# Reading a minibinder's interface with a Klebsiella LuxR family regulator

An exposed leucine, flanked by valine and isoleucine and with a lysine nearby, marks this site on a LuxR family transcriptional regulator from Klebsiella. Its partner here is a helical minibinder of 63 residues. All structures and effects on binding come from computation, and none has been measured.

Target sequence: MVILIFPFSQHRVSGEGAYARNKLQALSEQEIIVLRHLLEGASNFHIAAKMDISSKTVSTYKSRLMKKLNCQTLVELIGFANKFRIDESFISD

Starting binder: SELDRLVRRATARGERLLRETKDPGVRSMIRIYLKAIRIARANGYDRELRAASEQLLAFVAAQ

That leucine is the target's L74. The binder's second helix lies across it and the neighbouring V75 and I78, while a loop and the third helix approach alongside. Every mutation is in the binder, and each variant is built from the running best and compared with it.

## E48V

Q: The binder's E48, in helix 3, rests against target L74. How does valine fare there?

A: The variant ranks far lower and has no reliable docked arrangement. Valine is hydrophobic but short, so it may lack the reach of glutamate.

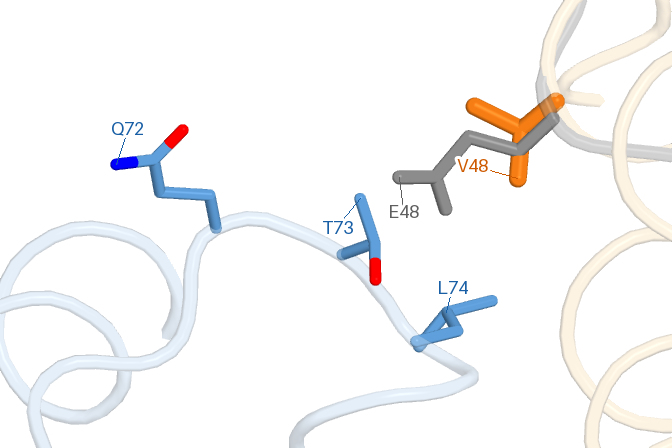
E48V, overlaid on the earlier pose, near target Q72, T73 and L74, with the old side chain gray, the new one orange and target residues blue. In every panel, a dashed line is a polar contact in that particular model; some don't hold up in repeat predictions, and the text doesn't count them.

## I32A and K35I

Q: In helix 2, I32 touches target I78, G79 and N82. K35 touches target L39 and I78 and hydrogen-bonds to the L39 backbone. What follows from alanine at 32 and isoleucine at 35?

A: The modelled interface deteriorates sharply, and the binder's placement becomes uncertain. Alanine probably leaves a hollow, but either mutation could be responsible.

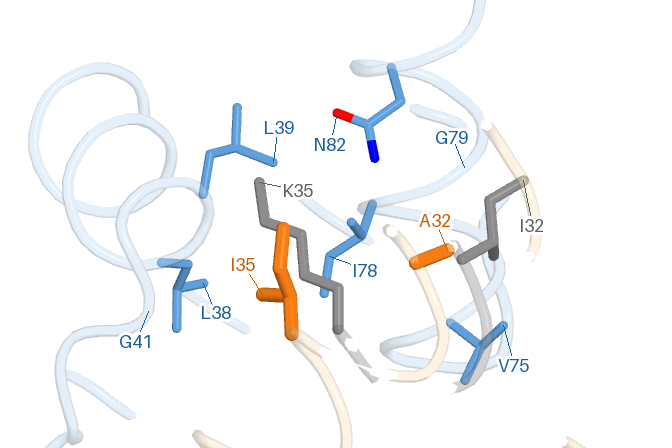
I32A and K35I with target L39, I78, G79 and N82.

## N43H

Q: At the end of helix 2, the binder's N43 meets target S43 and hydrogen-bonds to the backbone of target N44. Can histidine take over?

A: This variant is predicted to bind much more weakly, with no trustworthy pose. A bulkier ring may be unable to reproduce asparagine's close approach to the backbone.

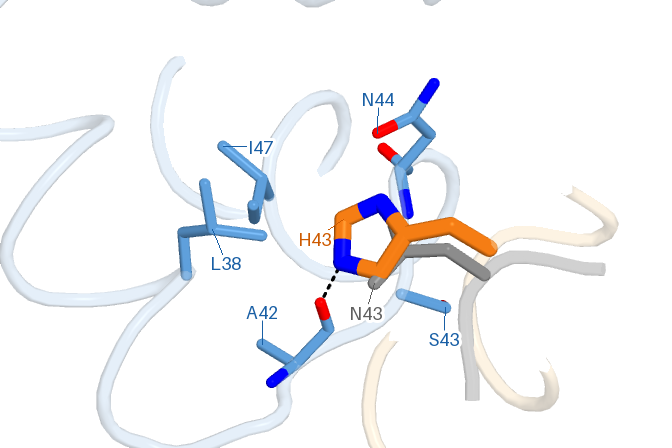
N43H beside target S43 and N44.

## A52N

Q: A52, in helix 3, only grazes target V75. What does asparagine do here?

A: The variant ranks far worse and cannot be placed with confidence. So light a contact explains little, though a larger, polar group might crowd V75 or the binder's own helices.

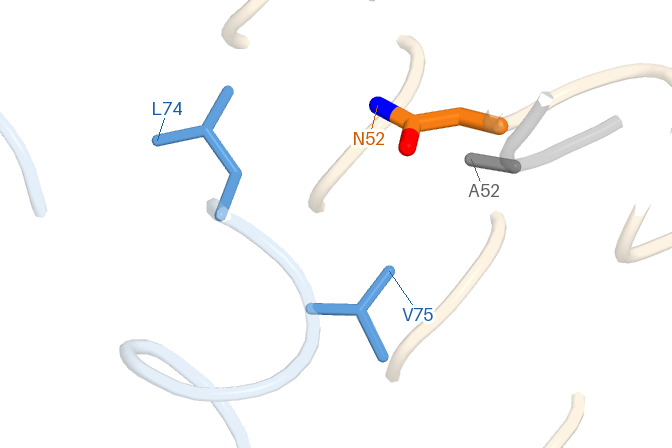
A52N near target L74 and V75.

## A36D

Q: The methyl group of A36, in helix 2, sits against target L74 and V75. What happens with aspartate?

A: The modelled interaction gets much weaker, and no dependable complex emerges. Burying a carboxylate against hydrophobic side chains strips away its water without supplying a partner, which is the likely cost.

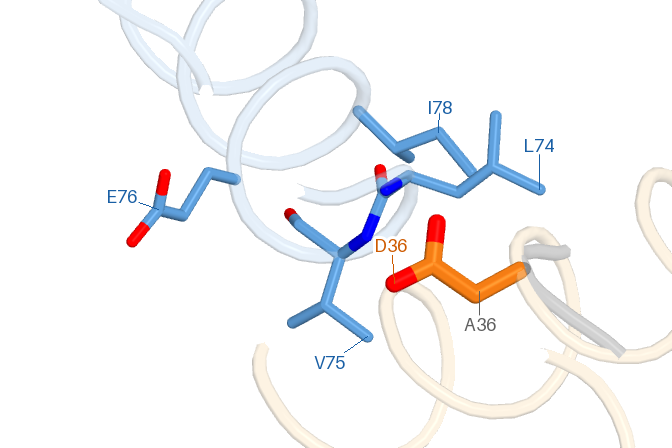
A36D, overlaid on the earlier pose, with target L74, V75 and I78.

## I39R and A42W

Q: On helix 2, I39 nestles against target L38, L74 and I78, while A42 brushes target G41 and S43. How do arginine at 39 and tryptophan at 42 compare?

A: They rank far lower, with no settled binding position. A charge among hydrophobic residues and a large ring near the target's loop are both plausible causes.

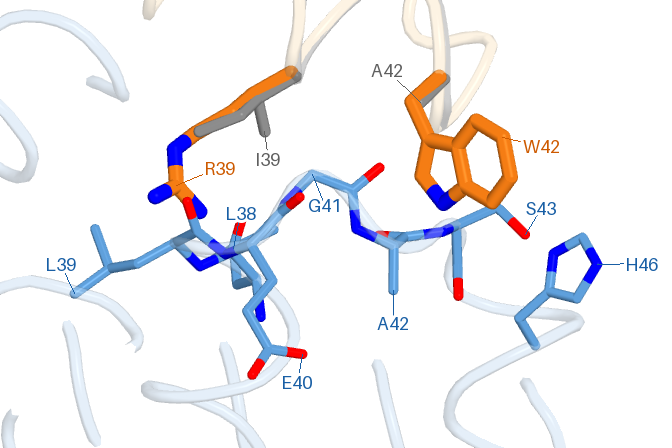
I39R and A42W, overlaid on the earlier pose, near target L38, G41 and S43.

## I32Y and N43E

Q: The binder's I32 covers target I78, G79 and N82, and its N43 bonds to the target's N44 backbone. What comes of tyrosine and glutamate, respectively?

A: Predicted binding is much weaker, and the docking is unreliable. Both side chains grow, so either may overfill its space.

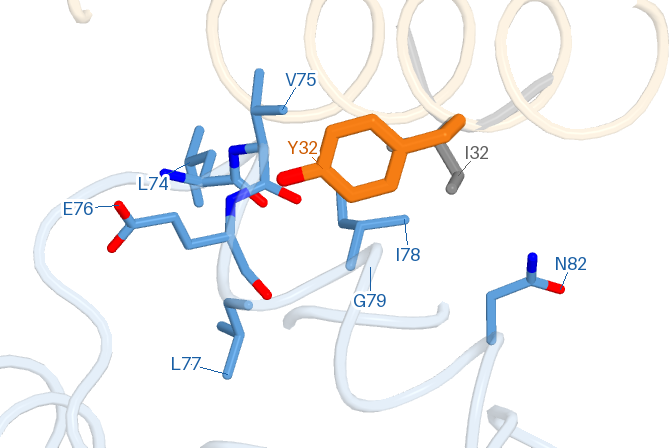
I32Y, overlaid on the earlier pose, with target I78, G79 and N82.

## I39T

Q: Threonine branches like isoleucine. How does it serve in place of I39, against target L38, L74 and I78?

A: The variant ranks far worse, without a convincing pose. Threonine is smaller and carries a hydroxyl, suggesting that this position needs hydrophobic bulk as well as shape.

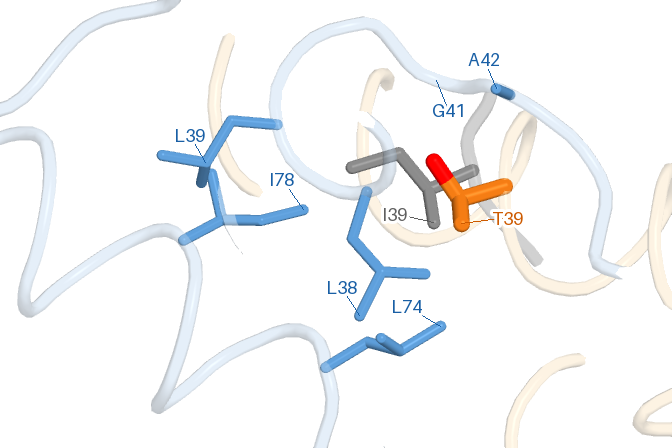
I39T among target L38, L74 and I78.

## R38H

Q: R38, in helix 2, makes only glancing contact with target G41. What changes with histidine?

A: The ranking is about the same. H38 has no lasting target contact, and arginine probably had little to lose. The starting design remains the running best.

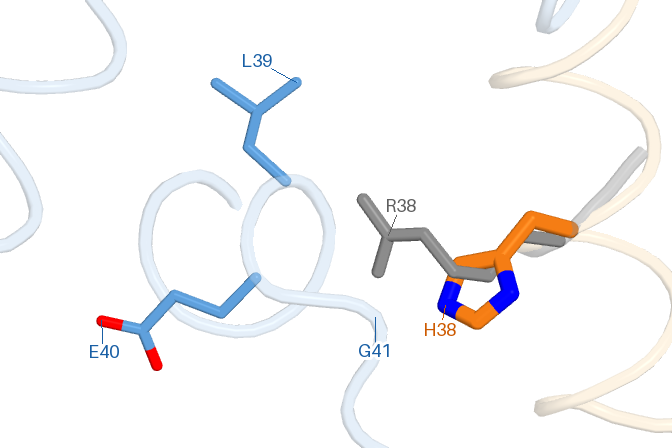
R38H near target L39, E40 and G41.

## I32H and A52K

Q: I32 lies on target I78, G79 and N82, and A52 skims target V75. What is the effect of histidine at 32 with lysine at 52?

A: The modelled interface deteriorates greatly, leaving the pose in doubt. Both mutations bring larger, polar groups toward a mostly hydrophobic surface, and their effects cannot be separated.

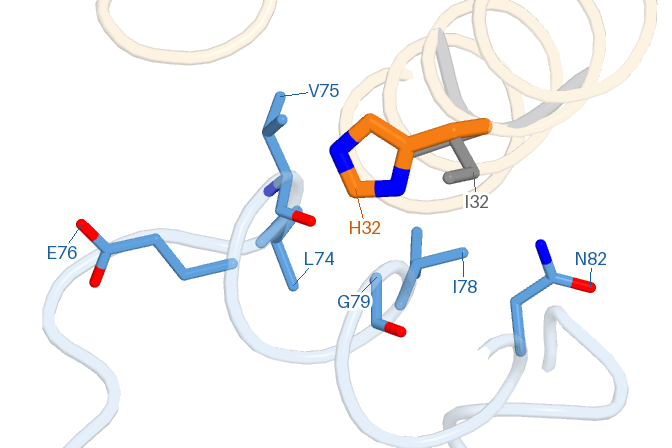
I32H, overlaid on the earlier pose, beside target I78, G79 and N82.

## V7A and Y45D

Q: V7, in helix 1, has no persistent target contact. The loop residue Y45 hydrogen-bonds to target N44 and K62 and leans on K62 and L74. How do alanine at 7 and aspartate at 45 fare?

A: The variant ranks higher and becomes the running best, so both mutations carry forward. Neither new residue holds a steady contact, and the binder's I39 loses touch with target I78. The contacts do not explain the gain.

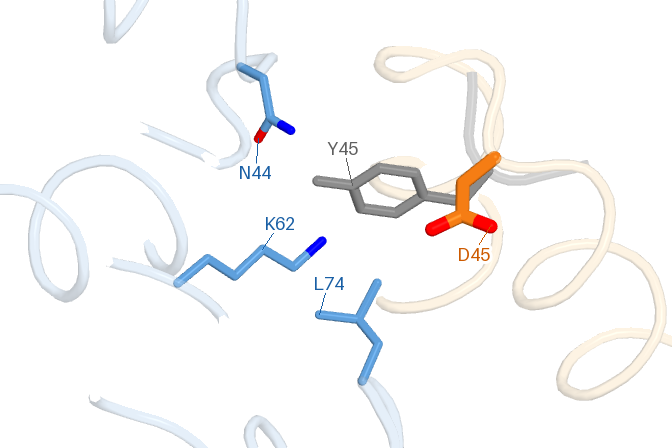
Y45D with target N44, K62 and L74.

## K35R and E48D

Q: K35 touches target L39 and I78 and bonds to the L39 backbone. E48 now touches target T73 and L74 and bonds to the L74 backbone. What if each keeps its charge but changes length?

A: The variant is predicted to bind more weakly. R35 retains the hydrogen bond and the I78 contact but stops packing against L39. D48 still touches L74 but gives up T73 and the backbone bond. Both D48 and the binder's D45 form salt bridges with target K62, and I39 regains I78. These additions apparently fail to offset the losses, though neither mutation is tested alone.

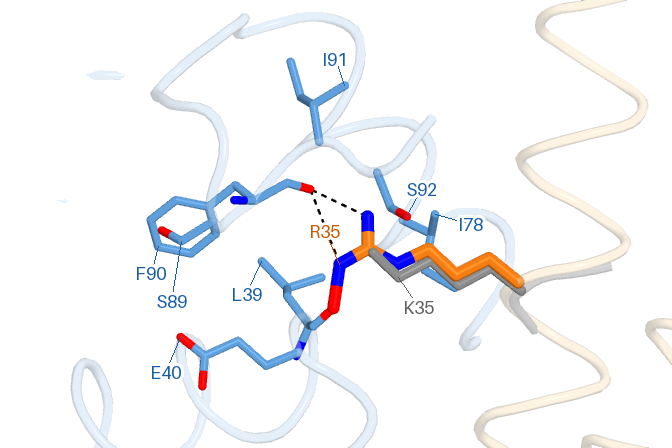
K35R near target L39, E40 and I78.

## A51I

Q: A51, in helix 3, makes no regular contact with the target. What does isoleucine do there?

A: The modelled interface improves, and A51I joins the running best. I51 packs against target T73, so the longer hydrophobic side chain probably helps by spanning a gap that alanine leaves open.

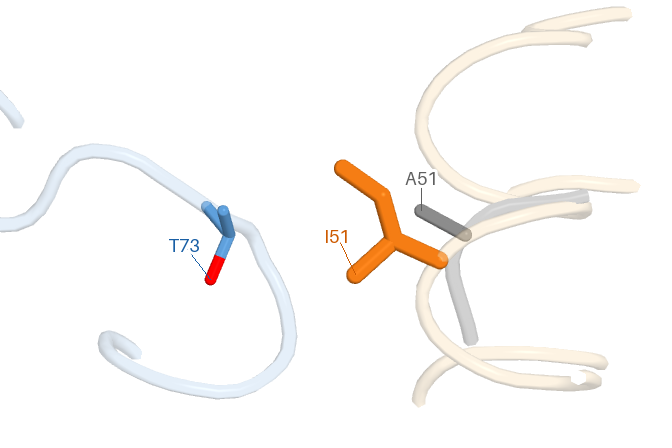
A51I beside target T73.

## R47L and Q55N

Q: In helix 3, R47 lightly touches target Q72, and Q55 lightly touches target V75. What results from leucine at 47 and asparagine at 55?

A: The variant ranks worse. L47 has no stable target contact, N55 still grazes V75, and the binder's I51 loses target T73. A small shift of helix 3, caused by either mutation, could account for this.

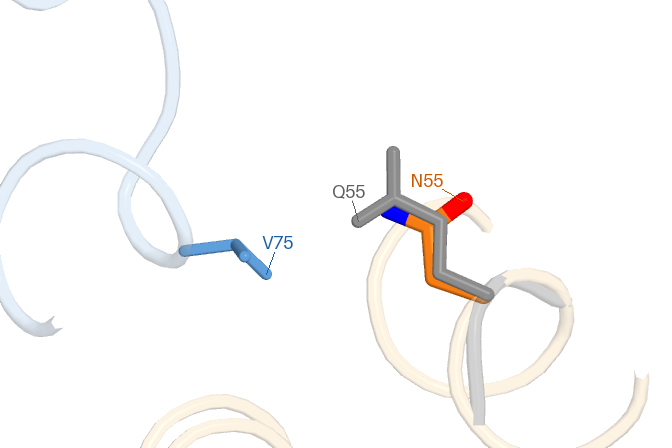
Q55N near target V75.

## A36E and N43D

Q: A36 faces target L74 and V75, while the binder's N43 touches target S43 and bonds to the N44 backbone. How does the binder respond to glutamate at 36 and aspartate at 43?

A: The modelled interaction gets far weaker, with no credible pose. The earlier A36D result points toward the acid at 36, although this pair alone cannot settle the matter.

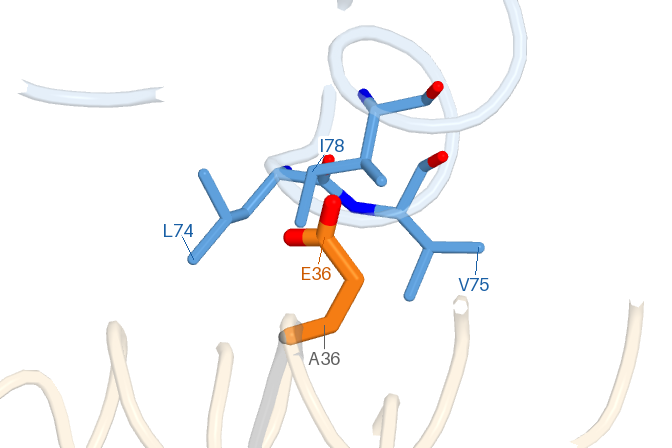
A36E, overlaid on the earlier pose, against target L74, V75 and I78.

## I32V and A36D

Q: I32 contacts target I78, G79 and N82, and A36 contacts target L74 and V75. What happens with valine at 32 and aspartate at 36?

A: The variant ranks far lower and finds no secure placement. A36D alone had a similar effect on the starting design, so this says little about valine.

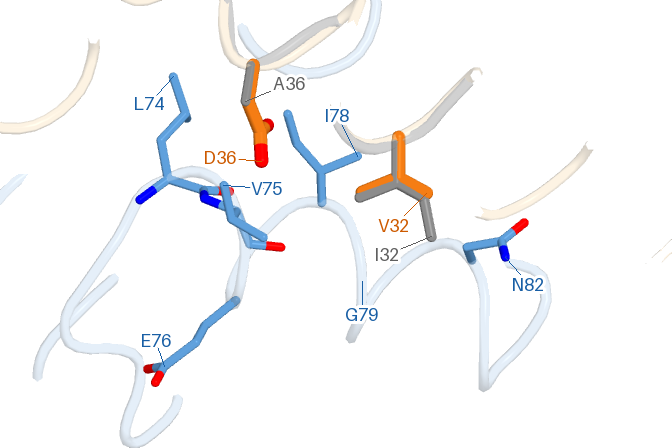
I32V and A36D, overlaid on the earlier pose, with target L74, V75, I78 and G79.

## K35L and N43D

Q: In the running best, K35 bonds to the target's L39 backbone, touches I78 and forms a salt bridge with E88. The binder's N43 touches target S43 and bonds to the N44 backbone. How do leucine at 35 and aspartate at 43 compare?

A: The variant is predicted to bind more tightly, and both mutations are kept. L35 gives up lysine's polar interactions and packs against target L39 and I78. D43 preserves the S43 contact and backbone bond, adding contact with target N44 and a salt bridge to target K62. Leucine plausibly suits its hydrophobic neighbours, while aspartate supplies charge at asparagine's size, but the credit cannot be divided.

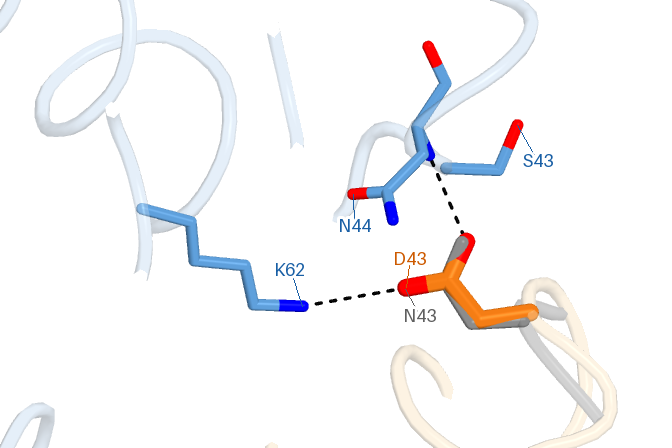
N43D with target S43, N44 and K62.

## What this target wants from a binder

The best design overall carries V7A, K35L, N43D, Y45D and A51I. It ranks far higher than the start, and its interface is predicted with confidence.

Final binder: SELDRLARRATARGERLLRETKDPGVRSMIRIYLLAIRIARADGDDRELRIASEQLLAFVAAQ

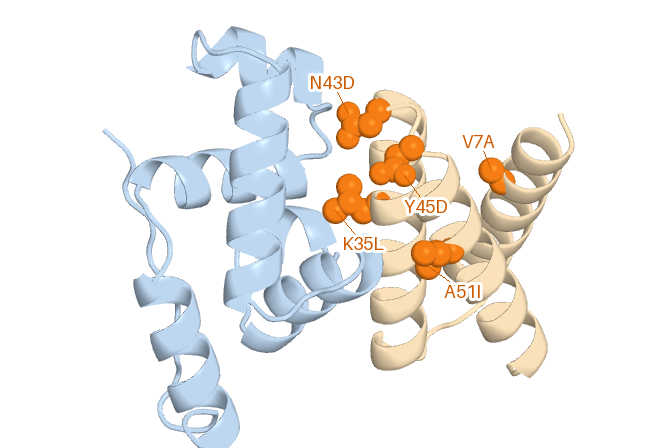
The final complex, with the target pale blue, the binder pale orange and side chains that differ from the start as orange spheres.

The predictions favor a hydrophobic face on helix 2. The binder's I32, Y33, L35, A36 and I39 together cover target L38, L39, L74, V75, I78 and G79. Position 36 appears to need a small, uncharged side chain, and position 39 a substantial hydrophobic one. Isoleucine is the safest choice at 32, although its replacements are never tested alone.

Around that face, the models favor short polar side chains. The binder's D43 engages the target's N44 backbone and K62, and its S28 hydrogen-bonds to target N82. On helix 3, they favor the longer glutamate at 48, reaching the target's L74 backbone, and isoleucine at 51 against target T73.

The predictions argue against acids at binder position 36, threonine at 39, histidine at 43, valine at 48 and asparagine at 52. They also caution against simply adding up polar bonds, since one variant gains salt bridges and ranks lower, while another sheds hydrogen bonds and ranks higher.